# Mutating a minibinder against a bacterial (2Fe-2S) ferredoxin domain

An arginine on a loop, with a long side chain that can both pack and pair with acids, is the most distinctive residue of this site. The target is a bacterial (2Fe-2S) ferredoxin domain-containing protein, possibly a single domain of it, and the binder is a helical miniprotein of 69 residues.

Target sequence: MKPRIKICMGSSCFRRGNRKNLEFIETYLEEHGFVAEVELVGSRCEEQCRKGPNLEINGQMYHEVSQEILAGLLDQVVGRDSGE

Starting binder: GNPSWFANMDEEVQREIIEIFTTWAEDEGLELTESTIDRFLRFLSRYFDLSDKEIRKIRRVLRDFIRRQ

At the start, binder helix 1 runs past target Arg44, Ser11, Phe14 and Arg19. Helix 2 and the following loop cover target Met9, Leu22, Glu26 and the strand from Leu40 to Ser43.

All structures here, and all verdicts on whether a mutation helps, hurts or leaves binding alone, come from computation rather than measurement. Each round mutates the parent sequence, meaning the best binder so far.

## Round 1: p.Glu19Tyr/p.Ile20Thr/p.Tyr47Leu/p.Phe48Leu

These four mutations rank far worse than the starting design. No reliable pose emerges, so only the old contacts can guide us. Binder Tyr47 lies against target Met9, Leu22 and Leu40 and hydrogen-bonds to Glu26, which a leucine side chain cannot do. Binder Phe48 also covers target Met9, while binder Glu19 and Ile20 meet target Ser11. Disturbing both patches together probably removes too much.

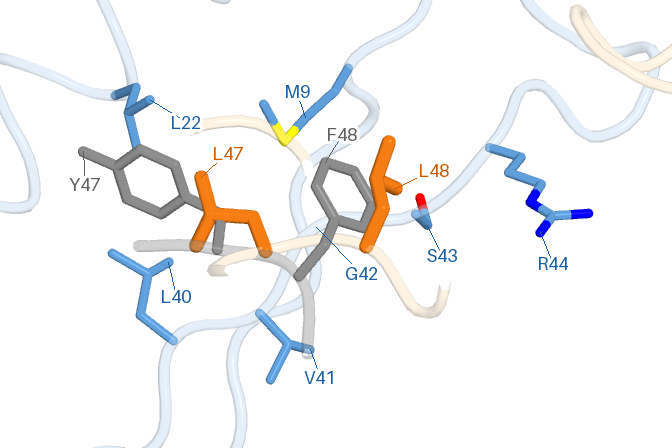
Binder p.Tyr47Leu/p.Phe48Leu, with old side chains gray, new ones orange, and target residues including Met9, Leu22 and Leu40 blue. The close-ups each come from a single predicted structure, whose polar contacts are dashed; the text goes by what most predictions agree on, which may be fewer bonds.

## Round 2: p.Val13Ile/p.Asp27Gly

This pair is predicted to strengthen binding and is carried forward. Binder Asp27 gives up its salt bridge to target Arg19, which glycine only grazes. Binder Ile13, like the valine, hardly reaches target Arg44, and binder Glu12 loses its bridge to that arginine. The contacts do not explain the gain.

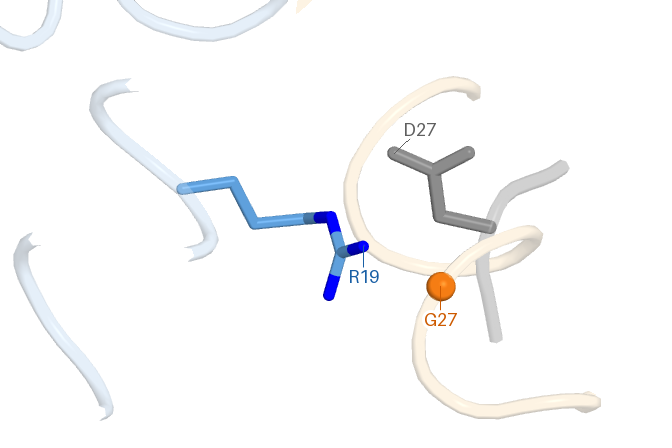
Binder p.Asp27Gly beside target Arg19.

## Round 3: p.Pro3Phe/p.Trp5Phe/p.Glu19Asp

With these three mutations the modelled interface deteriorates. Binder position 3 stays off the target, and Phe5 rests on target Arg44 as tryptophan does. Binder Asp19, a methylene shorter than glutamate, loses the hydrogen bond to target Ser11. Binder Ile20, Thr23 and Trp24 also slip off target Phe14, and new polar contacts with target Arg19 apparently do not compensate.

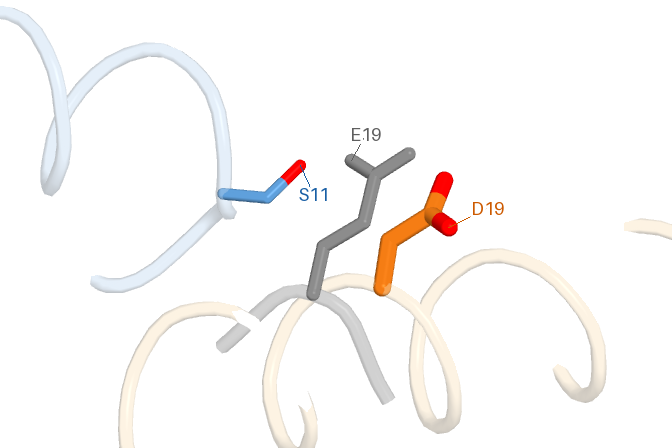
Binder p.Glu19Asp beside target Ser11.

## Round 4: p.Glu16Tyr/p.Gly27Glu

The double mutant is far inferior by the score and cannot be placed with confidence. In the parent sequence, Glu16 hydrogen-bonds to the backbone of target Ser11 and pairs with target Arg44. A bulky, neutral tyrosine is a poor substitute, which makes it the likelier culprit, although the acid added near target Arg19 may contribute.

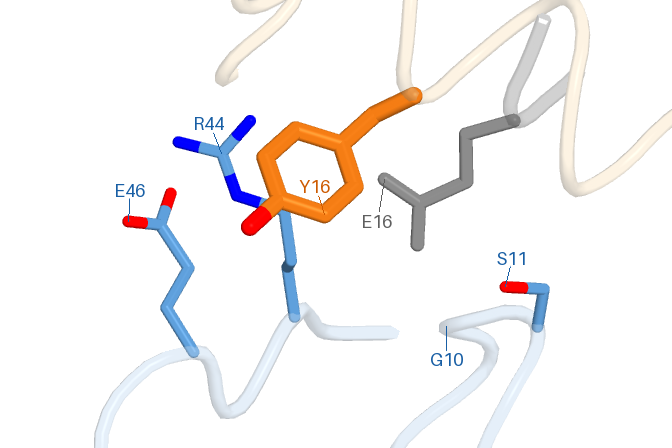
Binder p.Glu16Tyr with target Gly10, Ser11, Arg44 and Glu46.

## Round 5: p.Trp5Met/p.Ile17Val/p.Leu32Tyr

This combination ranks better and becomes the parent sequence. Binder Met5 keeps the contact with target Arg44, while positions 17 and 32 have no lasting target contact before or after. Binder Glu12 regains its salt bridge to that arginine, and binder Ile13 now settles against it. A flexible methionine may let these neighbours close in, but the three mutations share the credit.

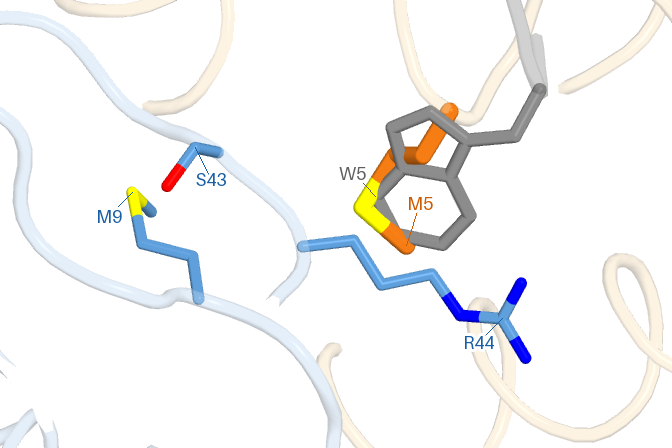
Binder p.Trp5Met with target Met9, Ser43 and Arg44.

## Round 6: p.Met5Tyr/p.Arg46Tyr

The two tyrosines are predicted to weaken binding greatly. One replaces the methionine lying on target Arg44, and the other removes the positive charge that pairs with target Glu26. Either change could matter, and there is no trustworthy pose to tell them apart.

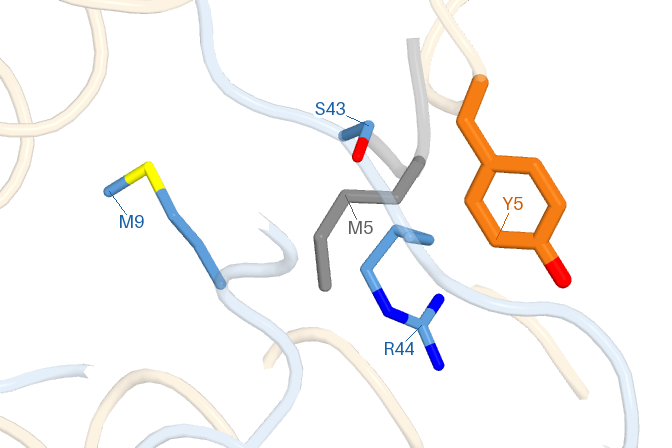
Binder p.Met5Tyr with target Met9, Ser43 and Arg44.

## Round 7: p.Glu12Leu/p.Ile13Arg/p.Leu44Lys/p.Tyr47Glu

This set ranks far worse, and its position on the target is uncertain. Electrostatics offers a plausible reason. Target Arg44 loses an acidic partner and would face an arginine at binder position 13. Binder Glu47 would put a charge among target Met9, Leu22 and Leu40, close to the like-charged Glu26, and binder Lys44 would add another near that nonpolar patch.

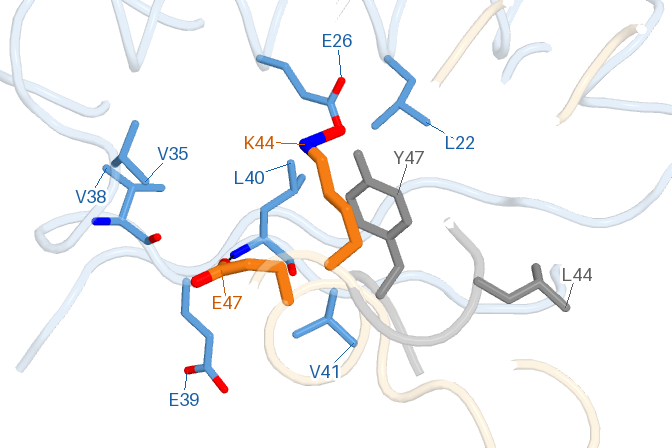
Binder p.Leu44Lys/p.Tyr47Glu with target residues including Leu22, Glu26 and Leu40.

## Round 8: p.Glu12Gly/p.Glu19Leu/p.Ile20Thr/p.Leu44Asp

Predicted binding falls sharply with these four mutations, and no dependable complex results. Binder Glu12 and Glu19 supply salt bridges to target Arg44 and Arg15 that glycine and leucine cannot make. Binder Thr20 and Asp44 also bring polar groups toward target Phe14 and Met9, where shedding water is probably costly.

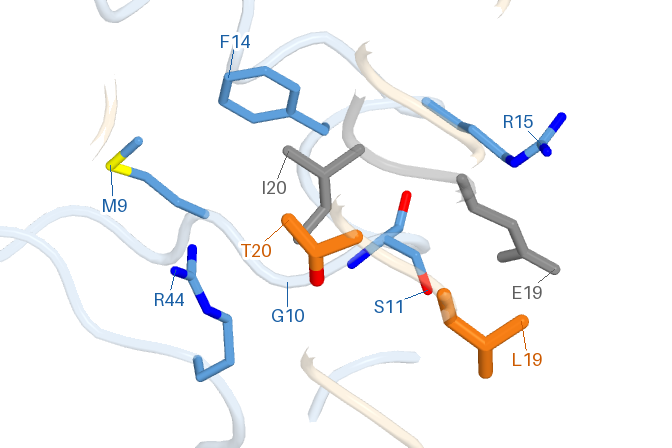
Binder p.Glu19Leu/p.Ile20Thr with target residues including Ser11, Phe14 and Arg15.

## Round 9: p.Met5Glu/p.Phe43Met

This pair is inferior by the score. Binder Glu5 gains a salt bridge and a backbone hydrogen bond with target Arg44, but it sits near the like-charged target Glu46, and binder Glu12 loses its own bridge. Binder Phe43 spans target Met9, Phe14 and Leu22, whereas methionine reaches only Met9. The lost packing and the repulsion may outweigh the new polar contacts.

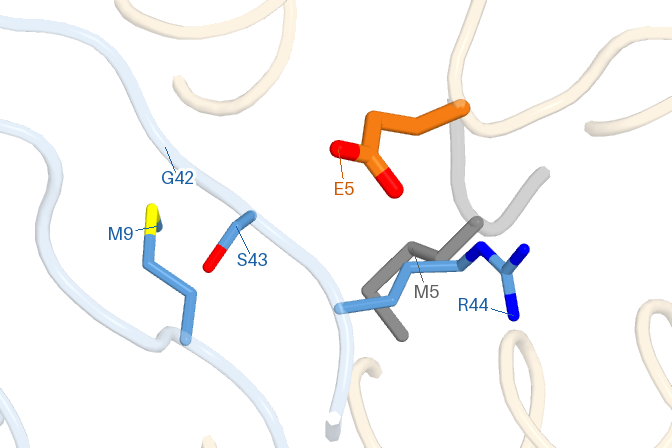
Binder p.Met5Glu with target Met9, Gly42, Ser43 and Arg44.

## Round 10: p.Glu19Met/p.Leu44Phe/p.Arg46Met

The modelled interface deteriorates badly under these three mutations. Binder Met19 still touches target Ser11 but forms neither the hydrogen bond to it nor the salt bridge to target Arg15. Binder Met46 merely brushes target Glu26, and Phe44 finds no steady partner. Trading charge pairs for nonpolar side chains that gain little packing is a likely cause.

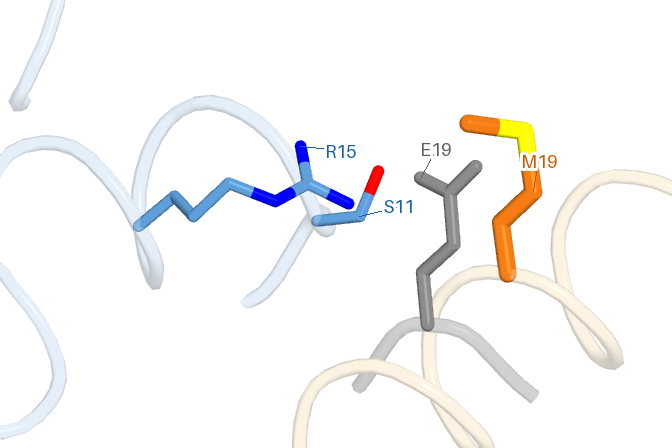
Binder p.Glu19Met with target Ser11 and Arg15.

## Round 11: p.Glu19Leu/p.Ile20Met

These two mutations rank about level with the parent sequence, which stays in place. Binder Leu19 loses the polar contacts with target Ser11 and Arg15, and Met20 keeps target Gly10 but leaves Ser11 and Phe14. Binder Glu16 also loses its bridge to target Arg44. A new hydrogen bond from binder Thr23 to target Arg15 appears, but it does so in rounds 9 and 10 too, so the tolerance remains unexplained.

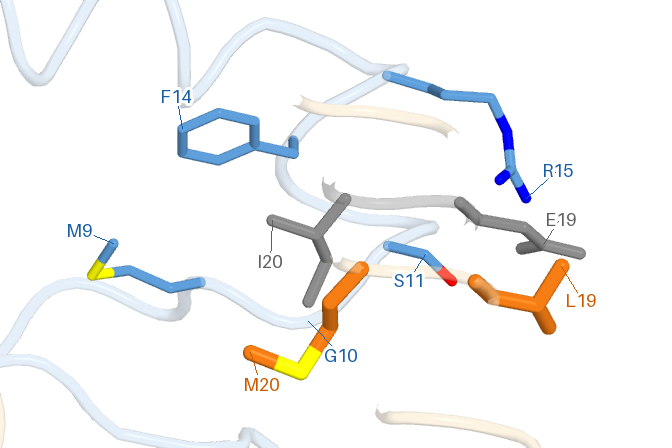
Binder p.Glu19Leu/p.Ile20Met with target residues including Gly10, Ser11, Phe14 and Arg15.

## Round 12: p.Glu16Thr/p.Glu19Gln

Replacing both glutamates is predicted to weaken binding severely. Binder Thr16 cannot pair with target Arg44 and only skims target Ser11, while binder Gln19 holds no steady contact. Binder Ile20 comes away from target Gly10 and Ser11 as well, suggesting that the acids together help seat helix 1.

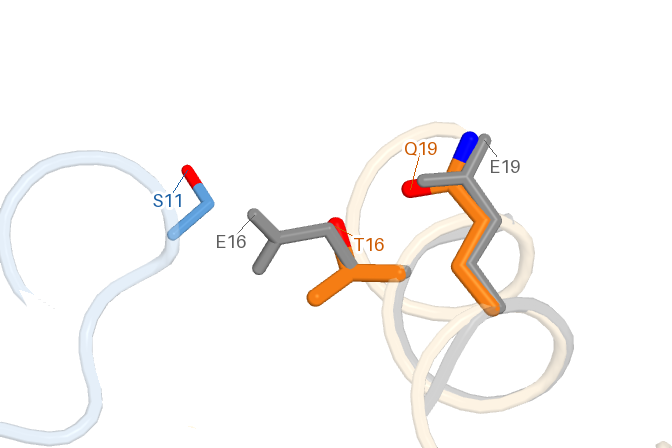
Binder p.Glu16Thr/p.Glu19Gln near target Ser11, with the old binder superimposed on the new pose.

## Round 13: p.Glu16His/p.Glu28Trp/p.Phe48Ile

By the score, this triple mutant is far inferior. Binder His16 hydrogen-bonds to target Ser11 and Arg44, but the salt bridge is gone. Binder Ile48 keeps target Met9 and Gly42 while losing Ser43. Binder Trp28 replaces a like-charge approach to target Glu23 with packing, which looks helpful, so suspicion falls on positions 16 and 48.

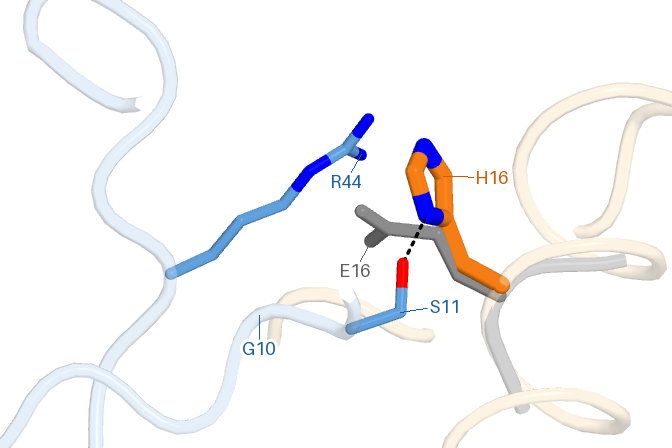
Binder p.Glu16His with target Gly10, Ser11 and Arg44.

## Round 14: p.Met5Trp/p.Ile13Glu

This pair ranks far worse. Binder Trp5 still lies on target Arg44, and Glu13 swaps packing on that arginine for a salt bridge. Binder Glu12 loses its bridge, however, so as in round 9 the extra acid seems to displace an existing partner. The bulkier tryptophan may add to the penalty.

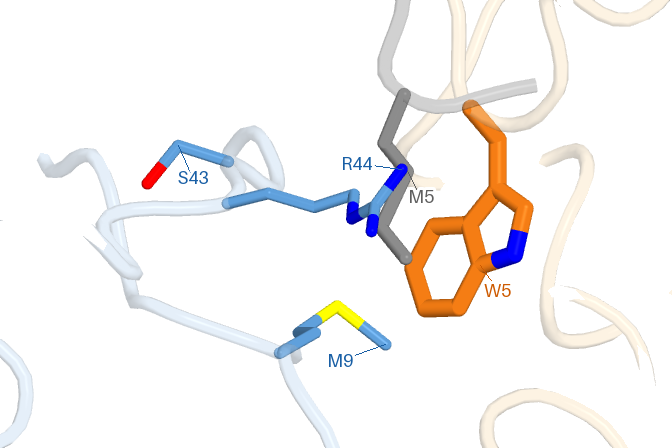
Binder p.Met5Trp with target Met9, Ser43 and Arg44.

## Round 15: p.Gly1Ser/p.Glu28Arg/p.Glu34Asp/p.Phe65Trp

The modelled interface improves with these four mutations, and all enter the parent sequence. Only binder position 28 approaches the target: glutamate there sits near target Glu23, and arginine makes glancing contact with it. Relief of repulsion is a reasonable inference, although no salt bridge forms and the other mutations could act through the binder's fold.

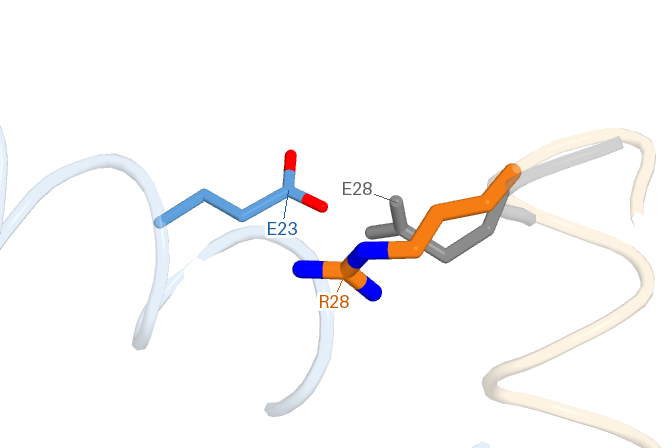
Binder p.Glu28Arg beside target Glu23.

## Round 16: p.Ile20Leu/p.Arg28Glu/p.Phe48Val

Binding is predicted to be much weaker for this trio. Binder Leu20 keeps target Phe14 but loses Gly10 and Ser11, and the small Val48 keeps target Gly42 but loses Met9 and Ser43. Binder Glu12 and Glu16 also lose their bridges to target Arg44. Binder Glu28 does pair with target Arg19, apparently too little to offset the looser fit.

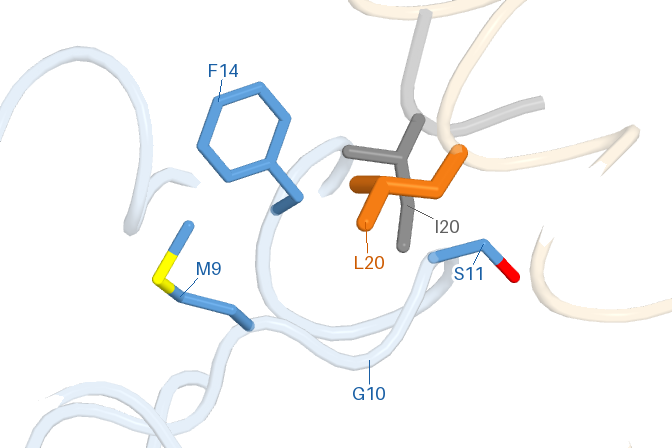
Binder p.Ile20Leu with target Met9, Gly10, Ser11 and Phe14.

## Round 17: p.Glu12Ala/p.Glu54Thr/p.Ile66Val

These mutations leave the ranking essentially unchanged and are not kept. Binder Ala12 drops the salt bridge to target Arg44, and Ile13 stops packing there. Binder positions 54 and 66, in helix 3, make no steady target contact. As in round 2, the bridge from Glu12 looks dispensable.

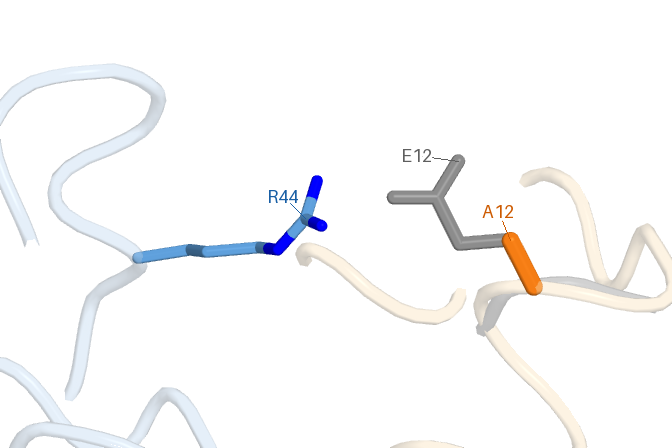
Binder p.Glu12Ala beside target Arg44.

## The final design

The best design is the one from round 15, which ranks far better than the start and has a confidently predicted interface. It carries p.Gly1Ser/p.Trp5Met/p.Val13Ile/p.Ile17Val/p.Asp27Gly/p.Glu28Arg/p.Leu32Tyr/p.Glu34Asp/p.Phe65Trp.

Final binder: SNPSMFANMDEEIQREVIEIFTTWAEGRGLEYTDSTIDRFLRFLSRYFDLSDKEIRKIRRVLRDWIRRQ

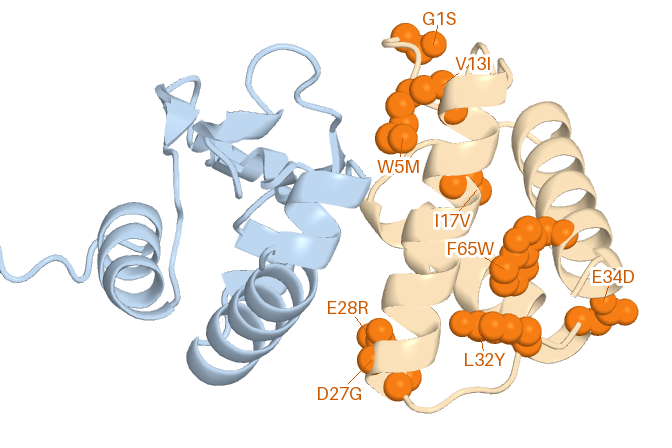
The final complex, with the target pale blue, the binder pale orange and side chains that differ from the start as orange spheres.

## What this target wants from a binder

The predictions favor keeping the central contacts and adjusting the rim, though every round combines mutations, so preferences at single positions are inferences. Aromatic residues at binder positions 43, 47 and 48 suit the patch around target Met9. Binder Tyr47 also hydrogen-bonds to target Glu26 and, backbone to backbone, to Gly42, while binder Arg46 supplies the opposite charge for that glutamate. Binder Ile20 fits across target Gly10, Ser11 and Phe14, with binder Thr23 and Trp24 helping to cover the ring.

The basic part of the site is best met by binder Glu16 against target Arg44, supported by nonpolar Met5 and Ile13 on the binder. Binder Glu19 suits target Ser11 and Arg15, although leucine is tolerated there alongside Met20. Binder Glu12 appears optional, and positions 27 and 28 need no acid.

The predictions argue against replacing binder Glu16, shrinking the central aromatics, putting polar side chains into the nonpolar patch, or crowding more acids around target Arg44.